An antibody Fv against a Halomonas DUF2170 family protein

The starting design was an antibody Fv that lay across strands, helices and loops of its target, a DUF2170 family protein from Halomonas. Everything said here about structure and binding came from computer prediction, with no laboratory measurement behind it.

Target sequence: MTSITSIKNDIAEHVMWNLDLQHDCIRITNDDEIDVYLAHHGHQIIIESLLFESDAVIDSASLNDHILRTHQLLPLSSVGIKNIGGVDYYIAFGALSSTSSSQDIIHEIDVLMSNIPKFVSAYSDHIRVGEPA

Starting design: VH: QVQLQESGPGLVAPSQSLSITCTVSGFSHTRFRVNWVRQPPGKGLEWLGMIESSDHQFYNSALKSRLSISKDNSKSQVFLKMNSLHTDDTARYYCARSVGFIIVYWGQGTTLTVSS VL: DIVLTQSPASLSASVGETVTITCRASGNIYNLVAWYQQKQGKSPQLLVYYAHKLADGVPSRFSGSGSGTQYSLKINSLQPEDFGSYYCQHVFLSTSTFGGGTKLEIK

Backbone model:
């Protein structure tokens, strides 16, 4: 059974990222201060990052339709909604088999880190900041 | 309406520790994404860190070893702690709430003076 | 780390003039830029977010533009209440960086 600690050690040999083992995940930070979180759950490795909270979205039906039509245009990463602490967030994520090689995991992380600002920028027209409901 | 109010000790000696409390009202406590920003007298804004509703914390890399941000959702409070204070830490300290990465609501700030 | 270089550091202008303040990033920041106004002795206030969107209640004489590494805040037909300091900010999920600021003074 692959452990989160062994994944951290394997990745650390091949990258210059800051890897910080937390309770049940690895916080991974690059030189541009982009954070992603890696978790190992059963047969799957998930890497993810928050994009923005759902309450910041003007028209969620319109945004969701746009995301569903466009998120696959960026390689290897997807967009979804996740409830965290009672709040719905749009997230960017990648999913791998727990049997993936260190090189595949590193590539997925690198691509996700590159895609995060592109996702935020691409969907920012649906965001309006103001008083929360 | 969203309100943030900082409270802190005002004056602290060098080498001691700082604790500032941010009390938040006017939005759901489950949506706490609160930043700490400071401004030395006559100078610009410096981002210190953030805590989000998932309890993940992010810090200015230059100050990370001295900073700790925590929260108490039941009291709607966020705490900034800074160790090993220097006179260069003299500044006005703000807490500020983000929406979609954007800092939107600012407290009035509280002044910290570090002096012997 | 992304570094933001704001220019000019100081600017003198008269009421009715149009001014432009610039913010250059050390790498592409994909329009993830906010602009803030800070009047003497007050907290900062959001003006523009995502490079070009005006915050609620901000007069239309303010506008933001740019892409890639270069961004601008333009103030048309300056009013007396517009004098103060202006900051750009790289806004992102986990970290944030402010520009050094631009002090806009009455000529």
């Amino acid at each position: 059974m692959t452990s989160i600690t062994s994944i951290k050690n394997d990745i650390a040999e091949h990258v210059m990222w800051n890897l910080d083992l937390q309770h049940d995940c690895i916080r991974i930070t690059n030189d541009d201060e982009i954070d992603v979180y890696l978790a190992h759950h059963g047969h799957q490795i998930i890497i993810e990052s928050l994009l923005f909270e759902s309450d910041a979205v003007i028209d969620s039906a319109s945004l969701n339709d746009h995301i569903l039509r466009t998120h696959q245009l960026l390689p290897l990463s997807s967009v979804g909604i996740k409830n965290i602490g009672g709040v719905d967030y749009y997230i960017a994520f990648g999913a791998l088999s727990s049997t993936s090689s260190s090189q595949d995991i590193i590539h997925e992380i690198d691509v996700l880190m590159s895609n995060i600002p592109k996702f935020v920028s691409a969907y920012s027209d649906h965001i309006r900041v103001g008083e929360p409901a | 309406q969203v309100q943030l109010q900082e409270s802190g000790p005002g004056l602290v000696a060098p080498s001691q520790s700082l604790s500032i409390t941010c009390t938040v009202s006017g939005f759901s406590h489950t949506r706490f994404r609160v930043n700490w920003v400071r401004q030395p007298p006559g100078k610009g804004l410096e981002w210190l860190g953030m805590i989000e509703s998932s309890d993940h914390q992010f810090y200015n890399s230059a100050l990370k070893s001295r900073l700790s941000i925590s929260k108490d959702n039941s009291k709607s409070q966020v705490f900034l702690k800074m160790n090993s204070l220097h006179t260069d830490d003299t500044a006005r300290y703000y807490c500020a709430r983000s929406v979609g990465f954007i800092i939107v609501y600012w407290g009035q700030g509280t002044t910290l003076t570090v002096s012997s | 780390d992304i570094v933001l270089t704001q220019s000019p550091a100081s600017l003198s202008a008269s009421v009715g003039e149009t001014v432009t303040i610039t913010c250059r990033a050390s790498g592409n920041i994909y329009n993830l830029v906010a602009w803030y106004q800070q009047k003497q002795g007050k907290s900062p206030q959001l003006l523009v977010y995502y490079a070009h969107k005006l915050a609620d209640g901000v007069p239309s004489r303010f506008s933001g533009s740019g892409s890639g590494t270069q961004y601008s805040l333009k103030i048309n037909s300056l009013q007396p209440e517009d004098f103060g300091s202006y900051y750009c900010q790289h806004v992102f999920l986990s970290t944030s960086t402010f520009g050094g600021g631009t002090k806009l003074e009455i000529k």

HC and LC denote the binder's heavy and light chains, each numbered sequentially. HC CDR-H2 met the target's strands around Tyr37 and Tyr89, while CDR-H3 reached target Leu51, Val120 and Val129. The LC covered the target helix around Pro117, the loop after it, and the strand at Glu33. Each trial mutated the parent sequence, meaning the best design up to that point, and was compared with it.

Trial 1 combined HC Ser53→Phe with LC Ala55→Glu, and predicted affinity increased. In CDR-H2, the serine had hydrogen-bonded to target Tyr89. The phenylalanine lay against target Glu53, Val87 and Tyr89, while HC Glu52 took up a hydrogen bond to that tyrosine. LC Glu55, in CDR-L2, only grazed target Val129, where alanine had made no lasting contact. Broader packing by the ring is a plausible explanation, but the mutations were not separated. Both were kept.

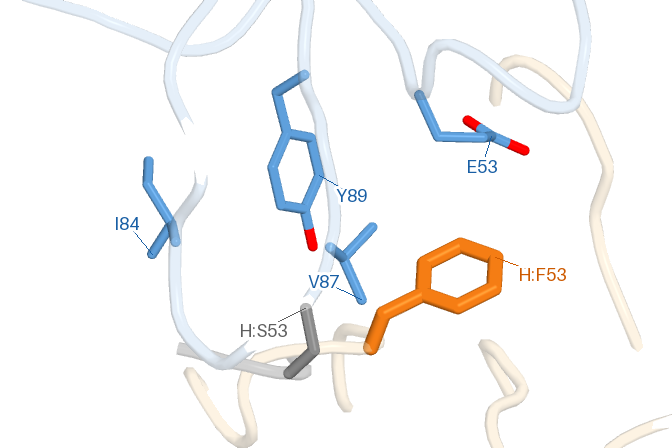
HC Ser53→Phe beside target Glu53, Ile84, Val87 and Tyr89, with the old side chain gray, the new one orange and the target's residues blue. Each close-up shows one of several predicted models, with close polar atoms joined by dashes; the text follows the consensus of the predictions, so the two can differ.

Trial 2, LC Asn31→Lys in CDR-L1, increased predicted affinity and was carried forward. Old and new side chains alike only brushed target Ser121, so the contacts did not explain the gain.

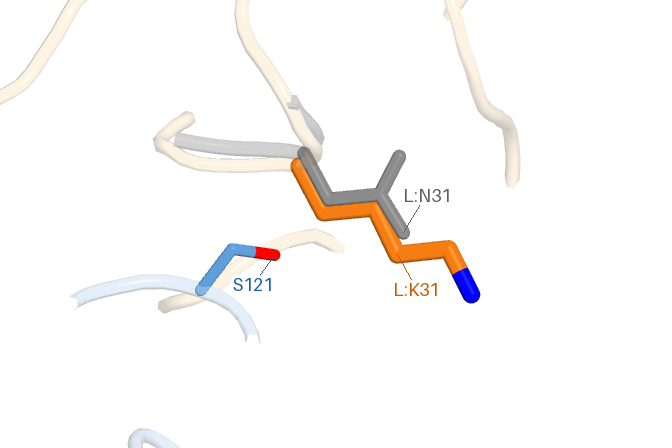
LC Asn31→Lys beside target Ser121.

With LC Tyr49→Arg in trial 3, predicted affinity decreased sharply. This framework tyrosine had rested on target Val129, and without it the complex could not be modelled reliably. Arginine may have been a poor replacement for an aromatic face, particularly with the positive charge of target Arg128 nearby.

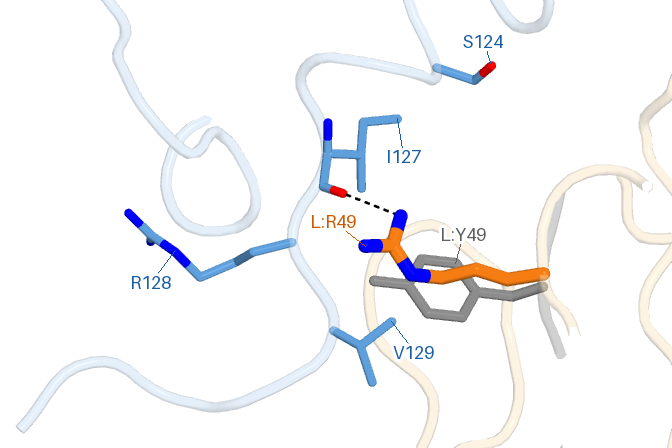
LC Tyr49→Arg near target Ser124, Ile127, Arg128 and Val129.

Trial 4 paired HC Arg97→Lys with LC Leu32→Phe, and the decrease in predicted affinity was large. In the parent sequence, the CDR-H3 arginine formed a salt bridge with target Glu131, and the CDR-L1 leucine sat against target Pro117, Val120 and Ser121. No dependable binding arrangement emerged. Lysine's shorter reach or phenylalanine's bulk could have been responsible.

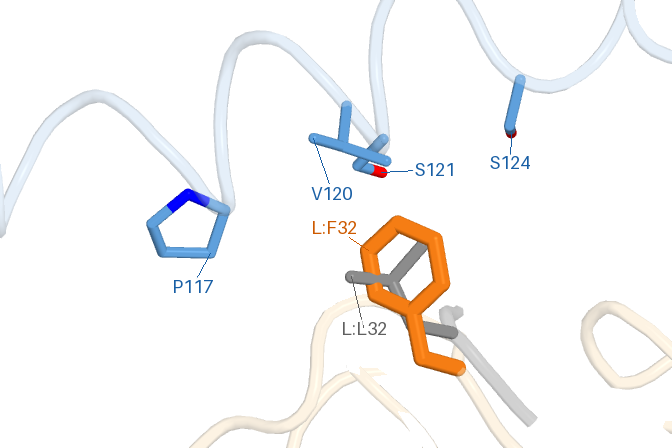
LC Leu32→Phe near target Pro117, Val120, Ser121 and Ser124.

Predicted affinity increased in trial 5, with HC Phe101→His in CDR-H3. The phenylalanine had leaned on target Phe52, whereas the histidine hydrogen-bonded to the backbone of target Leu51. A ring with polar nitrogens seemed to suit this strand, even though HC contacts with target Glu131 disappeared, including the salt bridge from HC Arg97. The histidine stayed.

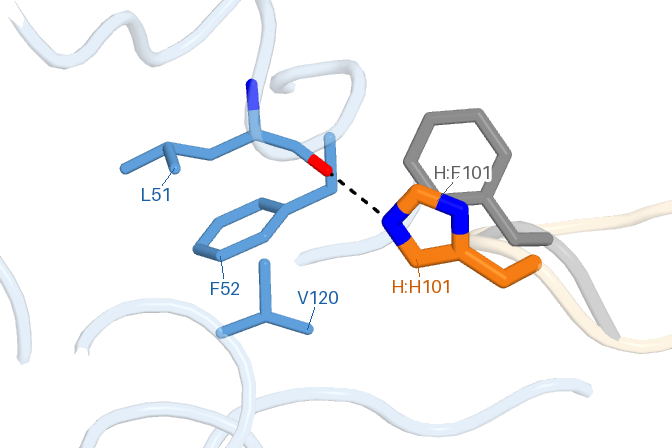
HC Phe101→His beside target Leu51, Phe52 and Val120.

In trial 6, LC Glu55→Leu left predicted affinity essentially unchanged. Either residue merely skimmed target Val129 and Gly130, which suggested that charge mattered little at this peripheral position. The parent sequence kept its glutamate.

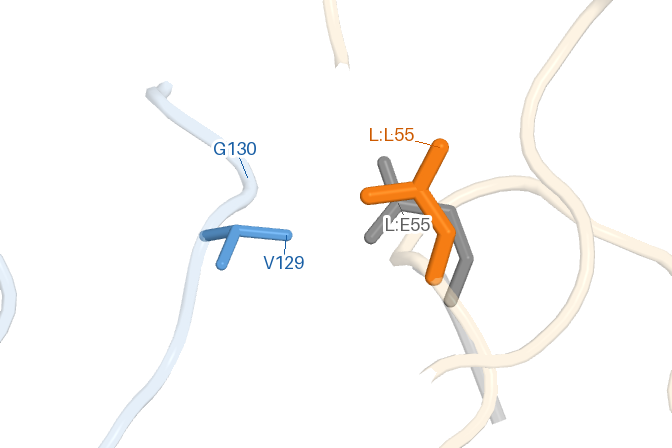
LC Glu55→Leu beside target Val129 and Gly130.

Trial 7 made LC Tyr49→Val, and predicted affinity decreased steeply. Valine still touched target Val129 but no longer reached Arg128. HC Val99 and HC Ile102 also lost their hold on target Val129, and LC Lys53 lost its hydrogen bond to the backbone of target Asp125. The large ring apparently helped seat this stretch of the target against both chains.

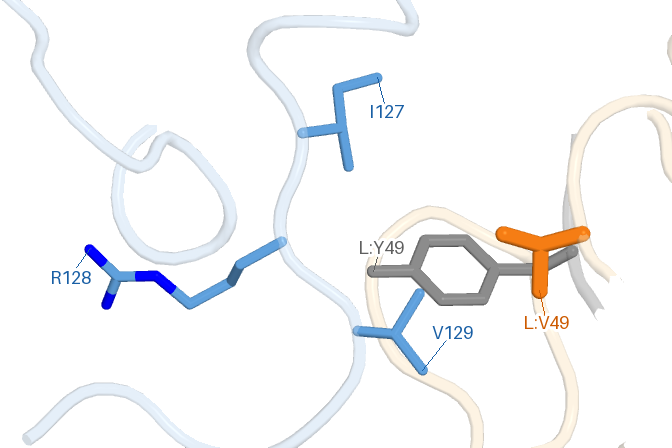
LC Tyr49→Val near target Ile127, Arg128 and Val129.

LC Tyr30→Ile, in trial 8, decreased predicted affinity and was set aside. Like the tyrosine, this CDR-L1 isoleucine lay against target Pro117 and Lys118 and hydrogen-bonded through its backbone to target Ser121. It added packing on that serine, and HC His101 gained contact with target Val120, so the contacts offered no clear reason for the decrease.

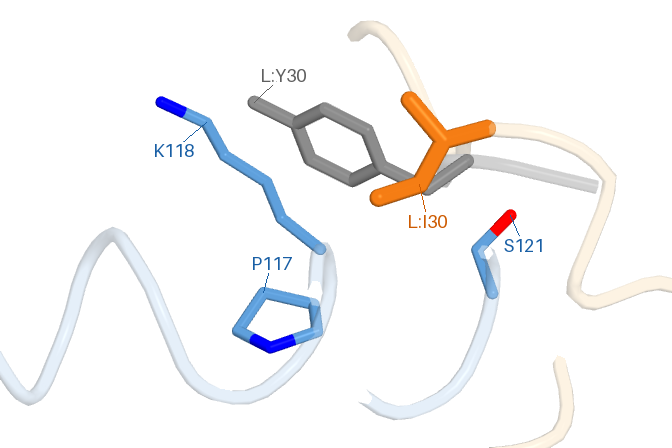
LC Tyr30→Ile beside target Pro117, Lys118 and Ser121.

Trial 9 introduced HC Gly100→Ala in CDR-H3, bringing an increase in predicted affinity. The backbone hydrogen bond to target Glu53 survived, and the new methyl group met target Ile127. It probably filled a small hydrophobic gap, and may also have stiffened the loop. Alanine joined the parent sequence.

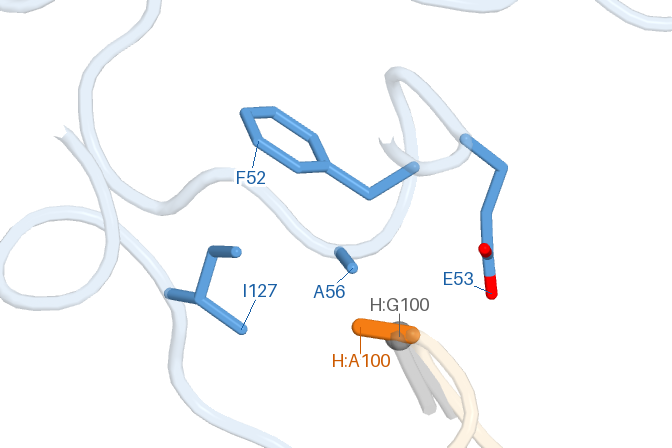
HC Gly100→Ala among target Phe52, Glu53, Ala56 and Ile127.

HC Ser54→Met and LC Tyr49→Lys came together in trial 10, where predicted affinity decreased greatly. The CDR-H2 serine had been just within reach of target Ile84 and Tyr89, and the tyrosine had covered target Val129. The variant gave no trustworthy model of the complex. Earlier results made loss of the tyrosine the likelier cause, though methionine's effect remained unknown.

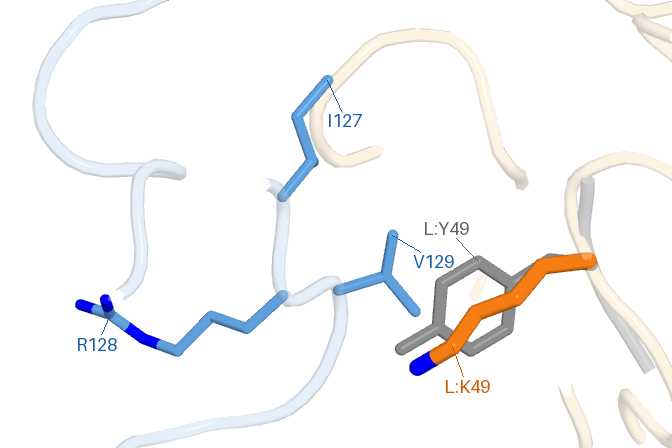
LC Tyr49→Lys near target Ile127, Arg128 and Val129.

Trial 11 joined LC Tyr49→Arg to LC Ser94→Pro, with a large decrease in predicted affinity. In CDR-L3, the serine had hydrogen-bonded to the backbone of target Glu33 and touched Asp35. Proline cannot donate a hydrogen bond, but the variant's placement was too uncertain to show its contacts. Because the arginine alone had already caused a comparable drop, little could be learned about proline.

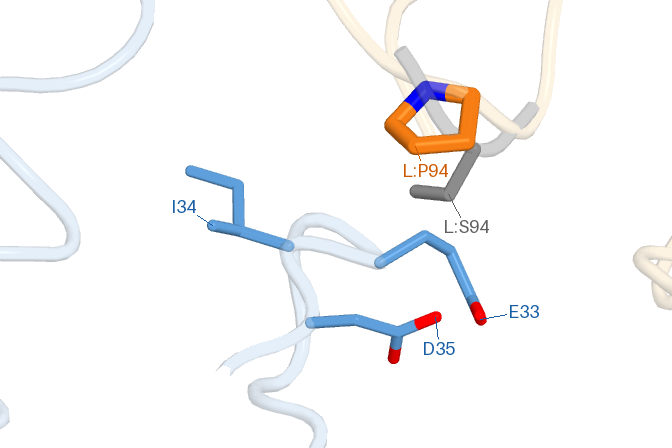
LC Ser94→Pro near target Glu33, Ile34 and Asp35, with the variant laid onto the earlier design's pose.

For LC Lys53→Trp, in trial 12, predicted affinity decreased. This CDR-L2 lysine had hydrogen-bonded to the backbone of target Ser124, Asp125 and Ile127. Tryptophan lay against target Asp125 and Arg128 and hydrogen-bonded only to the aspartate. Carbonyl oxygens at a helix end generally welcome a positive amine, and the added packing seemingly did not make up for losing it.

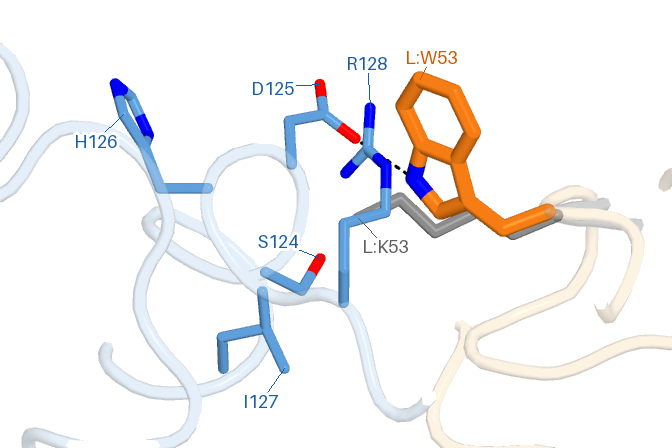
LC Lys53→Trp beside target Ser124, Asp125, His126, Ile127 and Arg128.

Trial 13 combined HC Gln57→Ala with LC Tyr30→Ile, and predicted affinity increased. The isoleucine made the same contacts as in trial 8. In CDR-H2, the backbone hydrogen bond from position 57 to target Arg27 vanished, leaving alanine without a steady partner. Around it, HC His56 gained a hydrogen bond to target Asp35, HC Phe58 reached target Glu33, and HC Arg31 replaced HC Glu52 in bonding to target Tyr89, while HC Arg33 lost a salt bridge with target Glu53.

This rearrangement may have helped, but Ala57 was never tried alone, and the parent sequence had acquired HC Ala100 since trial 8. The pair was carried forward with the credit undivided.

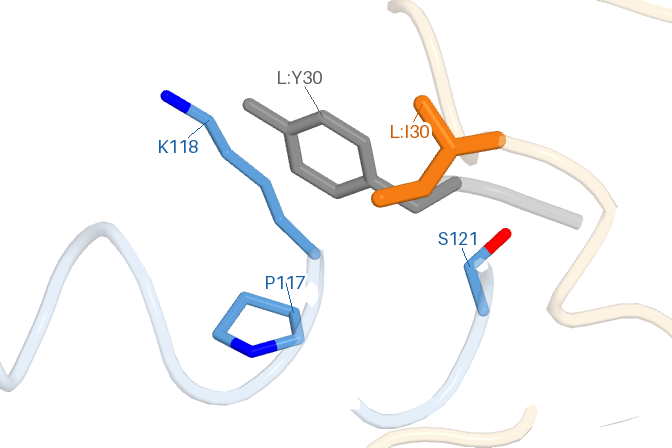
LC Tyr30→Ile next to target Pro117, Lys118 and Ser121.

In trial 14, LC Tyr49→Leu decreased predicted affinity. Leucine retained contact with target Val129 but gave up the tyrosine's packing on Arg128 and its hydrogen bond to the Val129 backbone. The decrease was milder than with valine or arginine, although the parent sequences differed. A sizeable hydrophobic side chain seemed to do only part of the tyrosine's job.

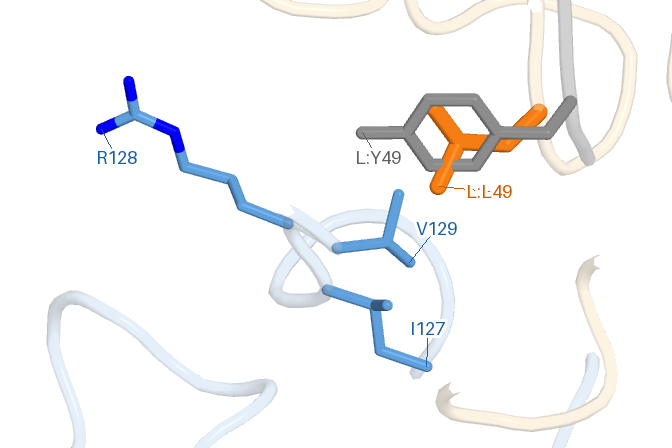
LC Tyr49→Leu near target Ile127, Arg128 and Val129.

Predicted affinity decreased heavily with LC Leu32→Arg in trial 15. Leucine had fitted against target Pro117 and Ser121, while arginine kept only the proline. The Fv shifted on the target, and HC His56 lost target Arg27 and Asp35. A long, charged side chain probably could not fit this close approach to the helix.

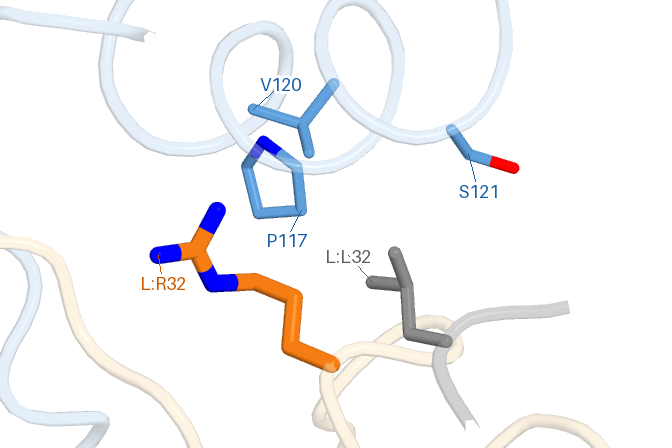
LC Leu32→Arg near target Pro117, Val120 and Ser121.

Trial 16 brought together HC Phe53→Tyr and LC Leu32→Val, and predicted affinity decreased. Tyrosine preserved the packing on target Glu53 and Tyr89 and added a hydrogen bond to the glutamate. Valine lost target Pro117 and Ser121 and only grazed Val120, while neighboring LC Ile30 lost its backbone hydrogen bond to that serine. A looser fit on the helix was the more evident explanation, though neither mutation was isolated.

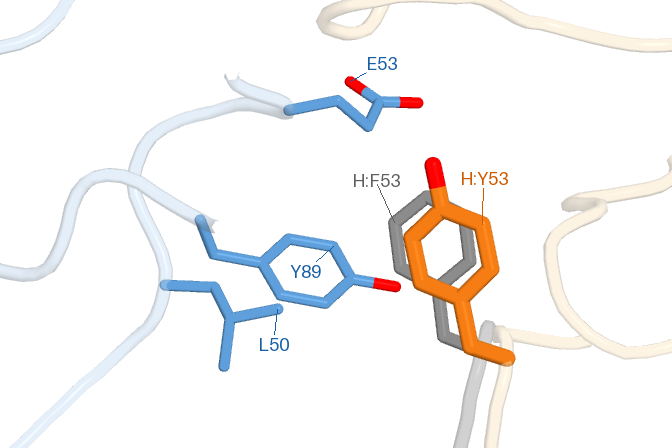
HC Phe53→Tyr beside target Leu50, Glu53 and Tyr89.

The best design overall came from trial 13, with a confidently modelled interface and predicted affinity far above that of the starting design. It carried HC Ser53→Phe, Gln57→Ala, Gly100→Ala and Phe101→His, along with LC Tyr30→Ile, Asn31→Lys and Ala55→Glu. In this model, LC Lys31 formed a salt bridge with target Asp125, a possible clue to its earlier benefit.

Final design: VH: QVQLQESGPGLVAPSQSLSITCTVSGFSHTRFRVNWVRQPPGKGLEWLGMIEFSDHAFYNSALKSRLSISKDNSKSQVFLKMNSLHTDDTARYYCARSVAHIIVYWGQGTTLTVSS VL: DIVLTQSPASLSASVGETVTITCRASGNIIKLVAWYQQKQGKSPQLLVYYAHKLEDGVPSRFSGSGSGTQYSLKINSLQPEDFGSYYCQHVFLSTSTFGGGTKLEIK

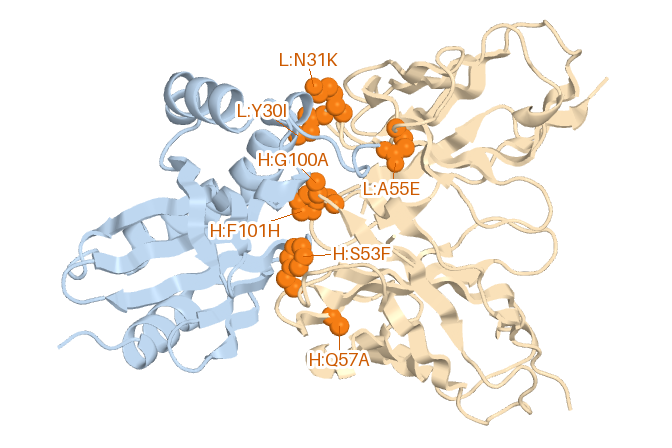
The whole final complex, with the target pale blue, the binder pale orange and the side chains that differ from the start shown as orange spheres.

Taken together, the predictions favored tyrosine at LC 49 against target Arg128 and Val129, with hydrophobic CDR-H3 residues alongside. On the target helix, they favored leucine at LC 32 against Pro117 and Ser121, lysine at LC 31 near Asp125, and lysine at LC 53 for the backbone at the helix end. In CDR-H3, they preferred a small methyl group at HC 100 against target Ile127 and a hydrogen-bonding ring at HC 101 for the backbone of target Leu51. Phenylalanine at HC 53 over target Tyr89, and the pairing of HC Ala57 with LC Ile30, had support only in combination, while LC 55 accepted glutamate or leucine.

The predictions disfavored charged or aliphatic replacements for LC Tyr49, tryptophan at LC 53 and arginine at LC 32. Phenylalanine and valine at LC 32 also appeared only in designs with lower predicted affinity, though each came with another mutation.